# Designing a minibinder for a bacterial transcriptional repressor

The target is a transcriptional repressor, or possibly one domain of it, from an unclassified Ignavibacteriota bacterium.

Target sequence: MEKYLNTLRAEGYKITGNRKEVLQILLDNRKPLTLKDIHRLCANIDFATIYRMINVFVDLGIVYEVKLLEKQIHYELMDADDHHHHIICKNCGKIARIDLCVVNTAKKLTDFQITNHTLEFKGLCPQCKK

Starting binder, 77 residues: SMSEAERLLAAAKEVKAKDKKGELSKKELKRLINKTMMKLEDLMEEPDLSKKEKKQMKEAMAIMDKLTMELIAADAN

Folding the sequences together gives this model.
């Protein structure tokens, strides 16, 4: 919690109850969530407020976008010490974690500074595979 | 001197005017809305706001909410 609050403070934002609530939801649900998911888990925060807040969190590096489906963006807390990616079952929507990071290999293949990356997998879960 | 509520209302009206004139990209509009609205939300936490300040902030928030709803609709398409 505190490292994310410090990021907000460093950018000049006050720590409001709404901002703490959304951060706590993201901490309590350490998996990719849509804006609709976040809105559903909130007690009294309207969707427009969540939309604006999450966009700021992405800009500040507090959360990142996980693009598992074409028009459905998921959001997850950024944790620099947790190198993982996701796979989604394209039949039932089940999301699983894959502990894989390719950044070190990619750094050897370019003279560009890598600032971020996205890597997501799509497939069939064991139940839908049948 | 101008209060923060007056400055934020003026900023909200300027964002609305620039958007109507087509002077803002989608990215610029999104940034200005988010910045203005989060400052308004910060100010709403202050305990000693006058009736005038509260009215100005509600007007500014309504402007920003309308622009936000337009962005949400655009993102859905």

The target site combines helical residues (E11, R19, F47, A48, Y51, R52, M53, N55, V56, D59) with loop residues (G12, Y13, K14, T16). All structures and outcomes here are computed, and none is a laboratory measurement.

Each variant is made from and compared with the reference, the best design so far. The first reference is the starting binder, which cannot be placed reliably on the target.

## Variant 1

Does M37->H + M38->D + T68->Y give the binder better predicted affinity than the reference has?

Prediction: No, poorer affinity. Helix 2 trades flexible, hydrophobic methionines for polar residues, and helix 3 gains a bulky ring. Neither design has a dependable pose, so contacts cannot explain the decline. The substitutions are dropped.

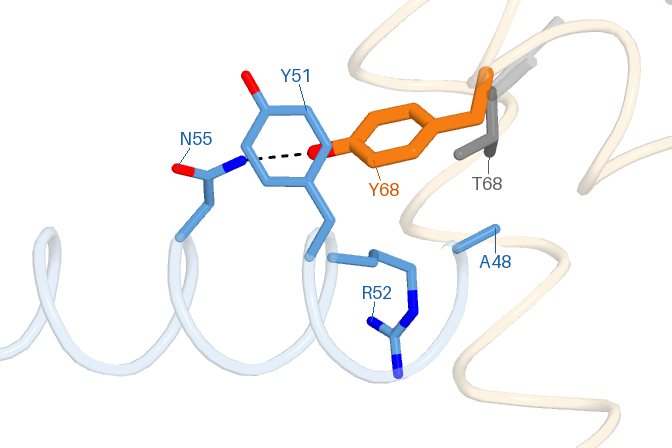
Binder T68->Y is shown with the old side chain gray, the new one orange, and target A48, Y51, R52 and N55 blue. Only one of the repeated predictions is pictured each time, with dashes for its possible hydrogen bonds; only those that persist from model to model count as bonds in the text.

## Variant 2

Consider E41->Y + E45->D + L71->A. Does it raise, lower, or preserve modelled binding?

Prediction: It lowers it. On helix 2, one acid becomes aromatic and another shortens, while helix 3 loses hydrophobic bulk. Placement remains uncertain, and the reference stands.

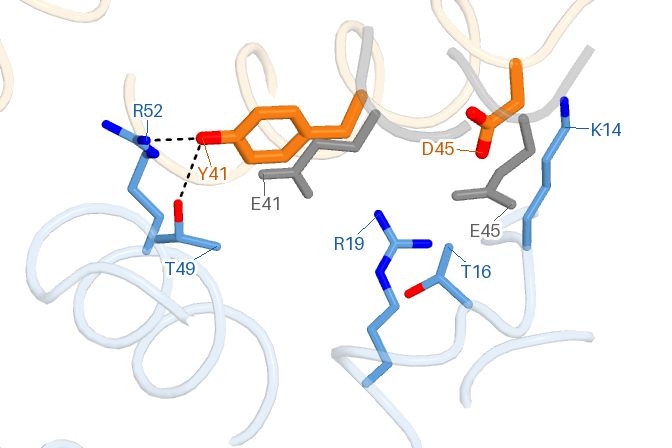
Binder E41->Y + E45->D appears with target K14, T16, R19 and R52.

## Variant 3

Is the K30->T + E41->D variant expected to enhance binding?

Prediction: No, it reduces binding. Helix 2 loses a positive charge, and its acid at position 41 has less reach. No reliable pose shows whether either change matters, and neither is kept.

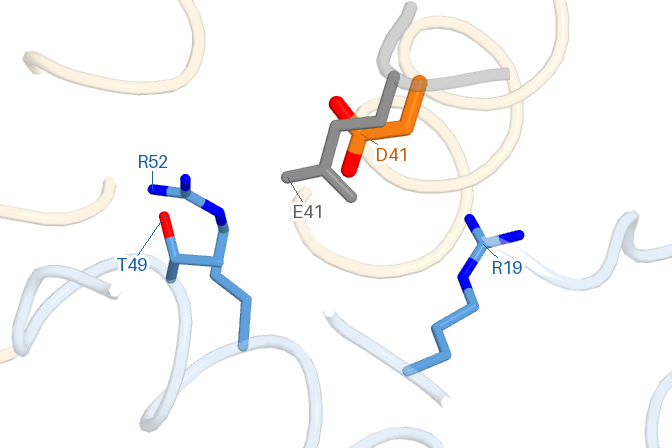
Binder E41->D appears with target R19, T49 and R52.

## Variant 4

True or false: N34->E + E41->A would cost the binder some predicted binding.

Prediction: True, some binding is lost. The pair effectively moves a negative charge two turns along helix 2. The interface stays unresolved, and the starting binder remains the reference.

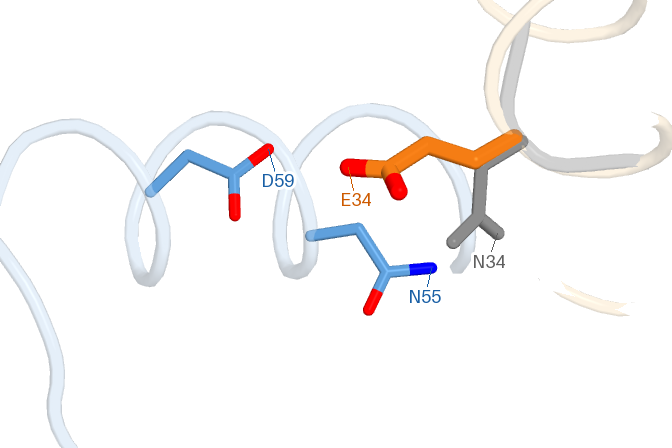
Binder N34->E appears with target N55 and D59, with the old binder overlaid on the new pose.

## Variant 5

How does predicted affinity change with A10->K + T68->I + I72->E?

Prediction: Affinity falls. Helix 1 gains a positive charge, while helix 3 loses a hydroxyl and exchanges a hydrophobic residue for an acid. Without a trustworthy pose, the cause is unclear. All three are discarded.

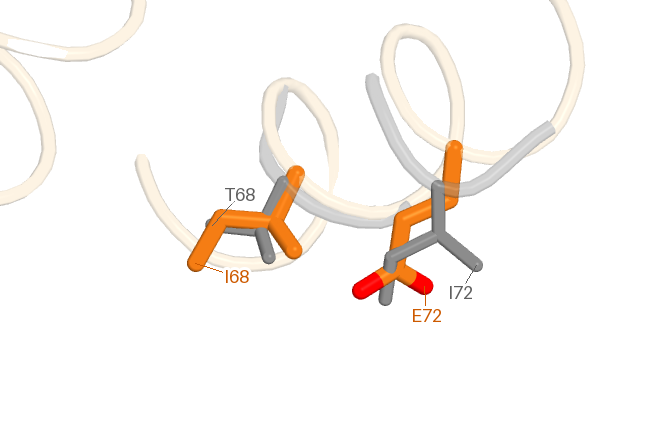
Binder T68->I + I72->E is shown with the old binder overlaid on the new pose and no target residue near enough to draw.

## Variant 6

Is the modelled interaction likely to be reinforced by M37->D + M38->V + D75->M?

Prediction: No, it is likely left about as is. This variant does, however, adopt a defined pose. On helix 2, D37 rests against target R52 and forms a salt bridge with it. Binder V38 nestles against target Y13 and V56, a natural setting for a nonpolar side chain, and its backbone hydrogen-bonds to target R19. On helix 3, M75 only grazes target Y51.

These contacts bring no clear advantage, so the reference is unchanged.

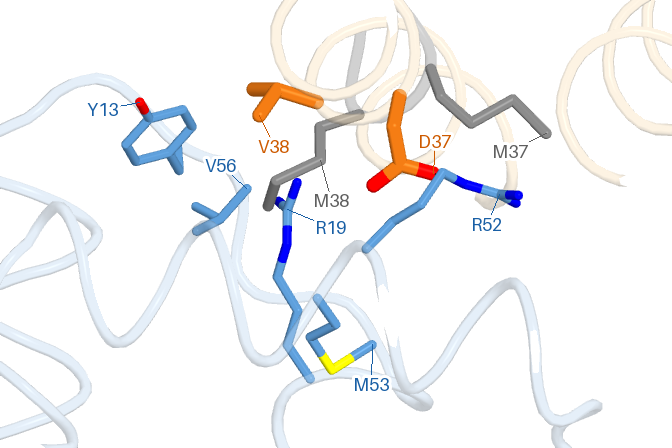
Binder M37->D + M38->V appears with target Y13, R19, R52 and V56.

## Variant 7

Does D65->S + A74->D give better computed affinity than the reference has?

Prediction: No, poorer affinity. Helix 3 loses one acid and gains another nearer its end. There is no credible pose to interpret, and the pair is set aside.

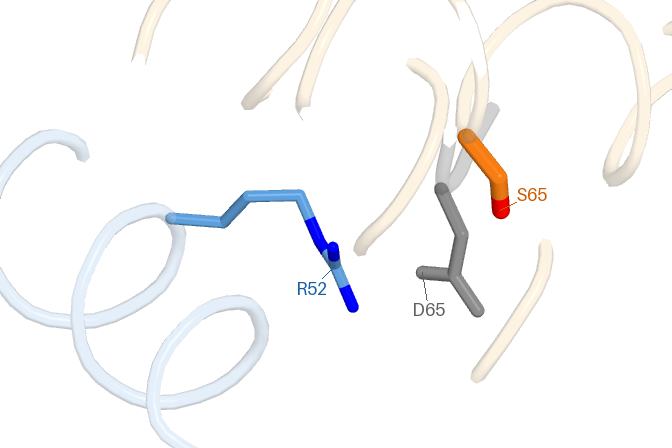
Binder D65->S appears with target R52.

## Variant 8

Consider T68->Y + N77->Y. Does it raise, lower, or preserve predicted binding?

Prediction: It lowers it. Tyrosines on helix 3 and the terminal loop leave placement uncertain and are not kept. Every variant replacing binder T68 has fared worse, which may reflect a preference for a small polar residue, though none changes it alone.

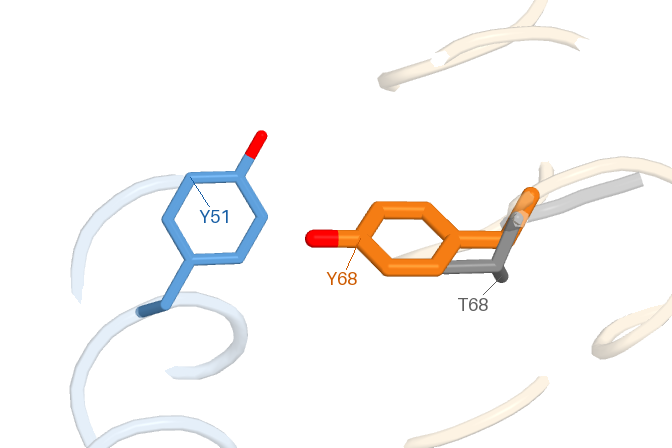
Binder T68->Y appears with target Y51, with the old binder overlaid on the new pose.

## Variant 9

Does the M37->E + M38->E + E45->Y variant enhance modelled binding?

Prediction: No, it reduces binding. Its contacts cannot be assigned, and the reference stands. Both variants with an acid at binder position 38 fare worse, whereas the one with valine holds level, suggesting that this helix 2 position suits a nonpolar residue.

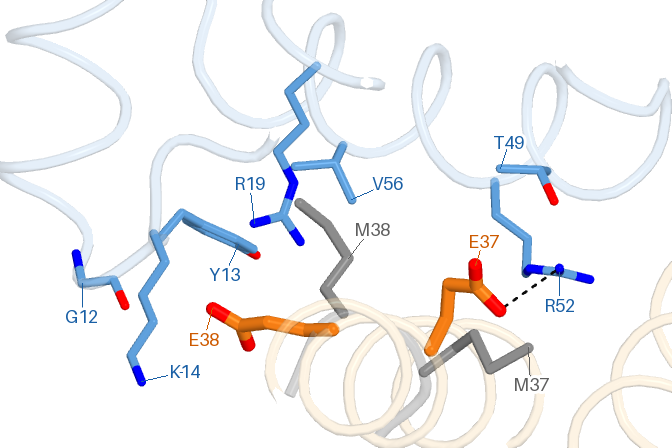
Binder M37->E + M38->E appears with target Y13, R19, R52 and V56, among others.

## Variant 10

True or false: N34->Q + E41->Y + D42->I would cost some predicted binding.

Prediction: True, binding weakens. Helix 2 gains a longer amide and loses two acids, still without a settled pose. All variants replacing binder E41 have declined, even with aspartate, so both its charge and length may matter, though other substitutions cloud each comparison. Nothing is carried forward.

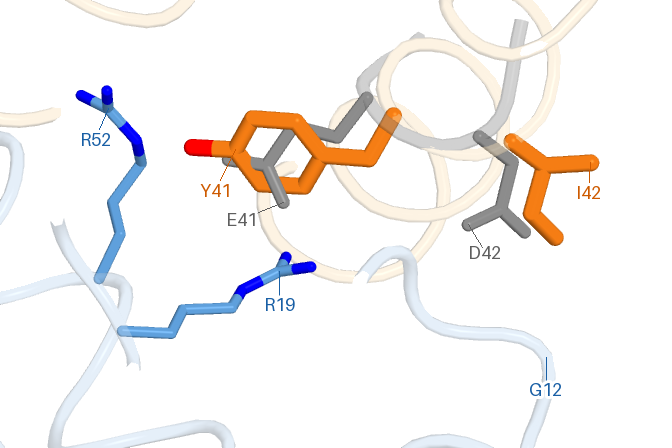
Binder E41->Y + D42->I appears with target G12, R19 and R52, with the old binder overlaid on the new pose.

## Variant 11

What happens to predicted affinity with K20->A + N34->S?

Prediction: Affinity rises sharply. The previously unplaced binder now has a defined position, with S34 on helix 2 lying against target R52 and hydrogen-bonding to target N55. On helix 1, A20 makes no consistent target contact.

Serine plausibly lets the helix approach closely while still offering a polar partner, but an indirect contribution from A20 cannot be excluded. Both substitutions enter the new reference.

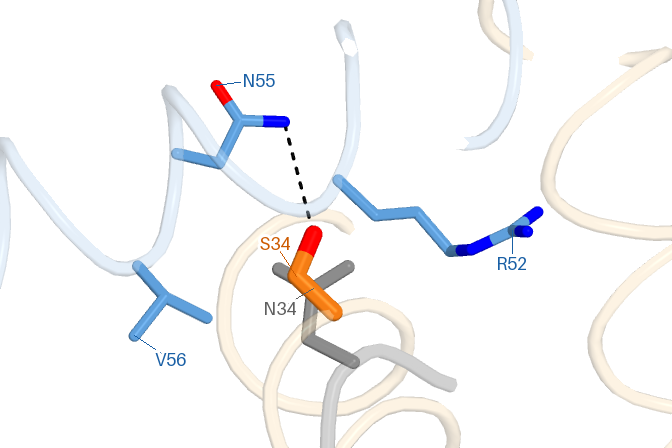
Binder N34->S appears with target R52, N55 and V56.

## Variant 12

Is S34->H + E45->T likely to reinforce the computed interaction?

Prediction: No, it is likely undermined severely. In the reference, S34 meets target R52 and N55, while E45 brushes target K14 and T16. With both helix 2 residues replaced, the binder can no longer be placed reliably.

Histidine may be too large here, consistent with the poorer designs carrying asparagine, glutamate or glutamine at position 34, although T45 could share responsibility. Variant 11 remains the reference.

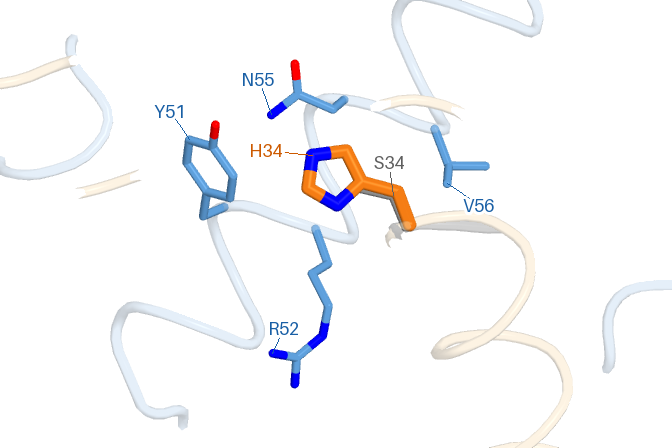
Binder S34->H appears with target Y51, R52, N55 and V56.

## Variant 13

Does I33->V + K39->R + E45->M give better predicted affinity than the reference has?

Prediction: Yes, better affinity. All three lie on helix 2. Binder M45 settles against target K14 and T16, which glutamate only skims. Binder R39 keeps lysine's hydrogen bond to the target E11 backbone and adds contact with target Y13. Binder V33, like isoleucine, scarcely reaches target R52.

Elsewhere, binder K35 and T68 lose their packing against target D59 and Y51, respectively, and the binder D42 backbone loses a hydrogen bond to target K14. Closer packing along the target loop may outweigh these losses, though no substitution is tested alone. This variant becomes the reference.

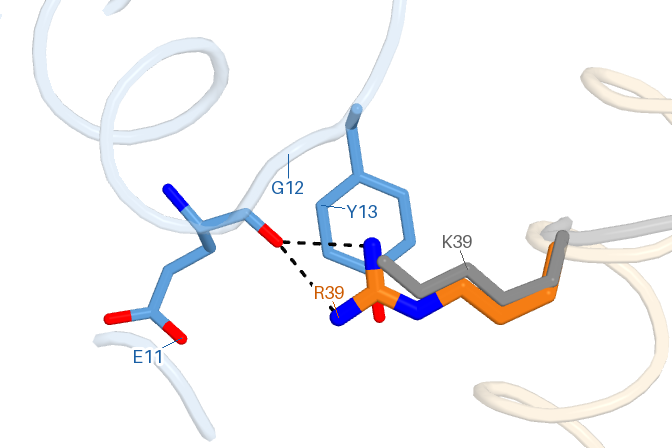
Binder K39->R appears with target E11, G12 and Y13.

## Variant 14

Consider K26->F + R31->K + D75->E. Does it raise, lower, or preserve expected binding?

Prediction: It roughly preserves it. On helix 2, F26 lightly touches target Y51, where lysine has no steady contact, and K31 adds a salt bridge to target D59 while retaining arginine's packing there. On helix 3, E75 keeps aspartate's hydrogen bond to target Y51, and both E75 and T68 now lean on that tyrosine.

The added contacts yield no clear benefit, so variant 13 stays the reference.

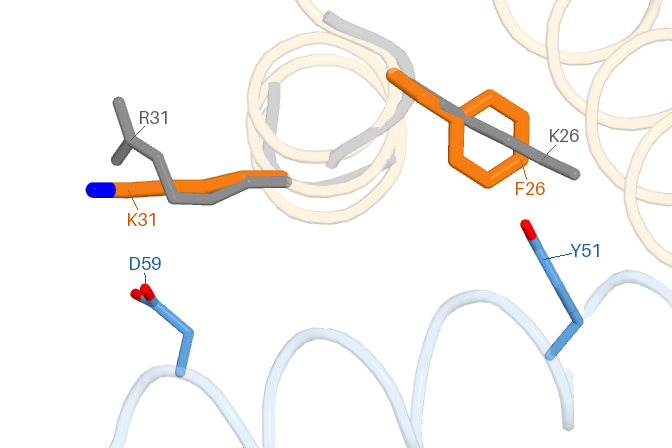
Binder K26->F + R31->K appears with target Y51 and D59.

## Variant 15

Does the R31->K + E46->D variant enhance predicted binding?

Prediction: No, binding is essentially unaltered. Binder K31 again adds a salt bridge to target D59, but shortening binder loop residue E46 removes its salt bridge to target K14. The binder D42 backbone regains its hydrogen bond to that lysine. These changes may cancel, or each may matter little. The reference stands.

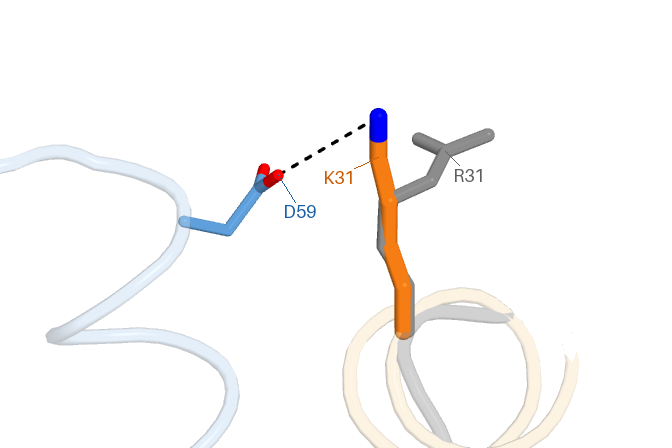
Binder R31->K appears with target D59.

## Variant 16

True or false: M45->W + L71->K would cost some modelled binding.

Prediction: True, and the loss is large. On helix 2, W45 keeps methionine's contact with target K14 but loses target T16. On helix 3, K71 only grazes target Y51, against which leucine sits snugly, although binder T68 gains contact with that tyrosine.

Rigid tryptophan may fit the loop poorly, and charged lysine may be a poor replacement for leucine's nonpolar surface. Either could explain the decline, and neither is kept.

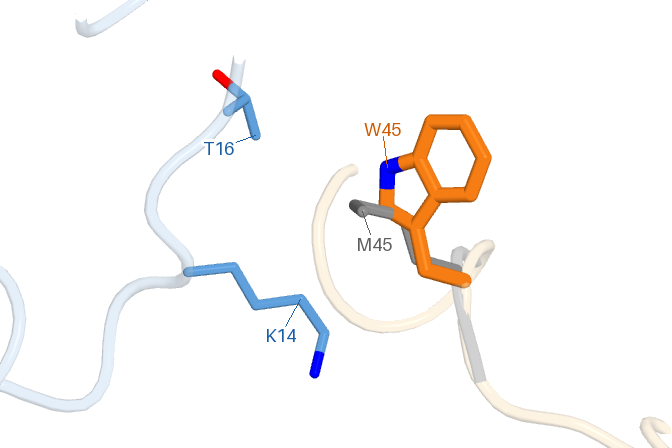
Binder M45->W appears with target K14 and T16.

## What this target wants from a binder

The best design is variant 13, carrying K20->A + I33->V + N34->S + K39->R + E45->M. Its interface is confidently modelled, and its predicted binding is far better than the starting binder's.

Final sequence: SMSEAERLLAAAKEVKAKDAKGELSKKELKRLVSKTMMRLEDLMMEPDLSKKEKKQMKEAMAIMDKLTMELIAADAN

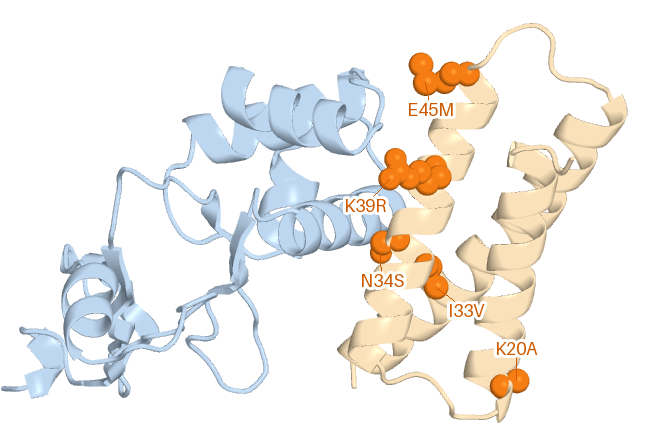
The final complex shows the target in pale blue, the binder in pale orange, and side chains differing from the start as orange spheres.

The predictions favor an interface carried by binder helices 2 and 3, though preferences at single positions are inferred from combined substitutions. On helix 2, they favor small, polar S34 beside target R52 and N55, and a nonpolar residue at 38 against target Y13 and V56. Along the target loop, they favor long R39 against target Y13 and flexible, hydrophobic M45 against target K14 and T16.

The favored design also matches charges. Binder E41 forms salt bridges with target R19 and R52, while binder D42, D65 and K35 pair with target R19, R52 and D59, respectively. On helix 3, small T68 hydrogen-bonds to target R52, and hydrophobic L71 and I72 together cover target F47, A48 and Y51. Conservative changes at binder positions 31, 46 and 75 appear tolerated.

The predictions disfavor designs with a residue larger than serine at 34, an acid at 38, a replacement for E41, extra bulk at 68, or charge at 71 or 72. Tryptophan at 45 is also suspect.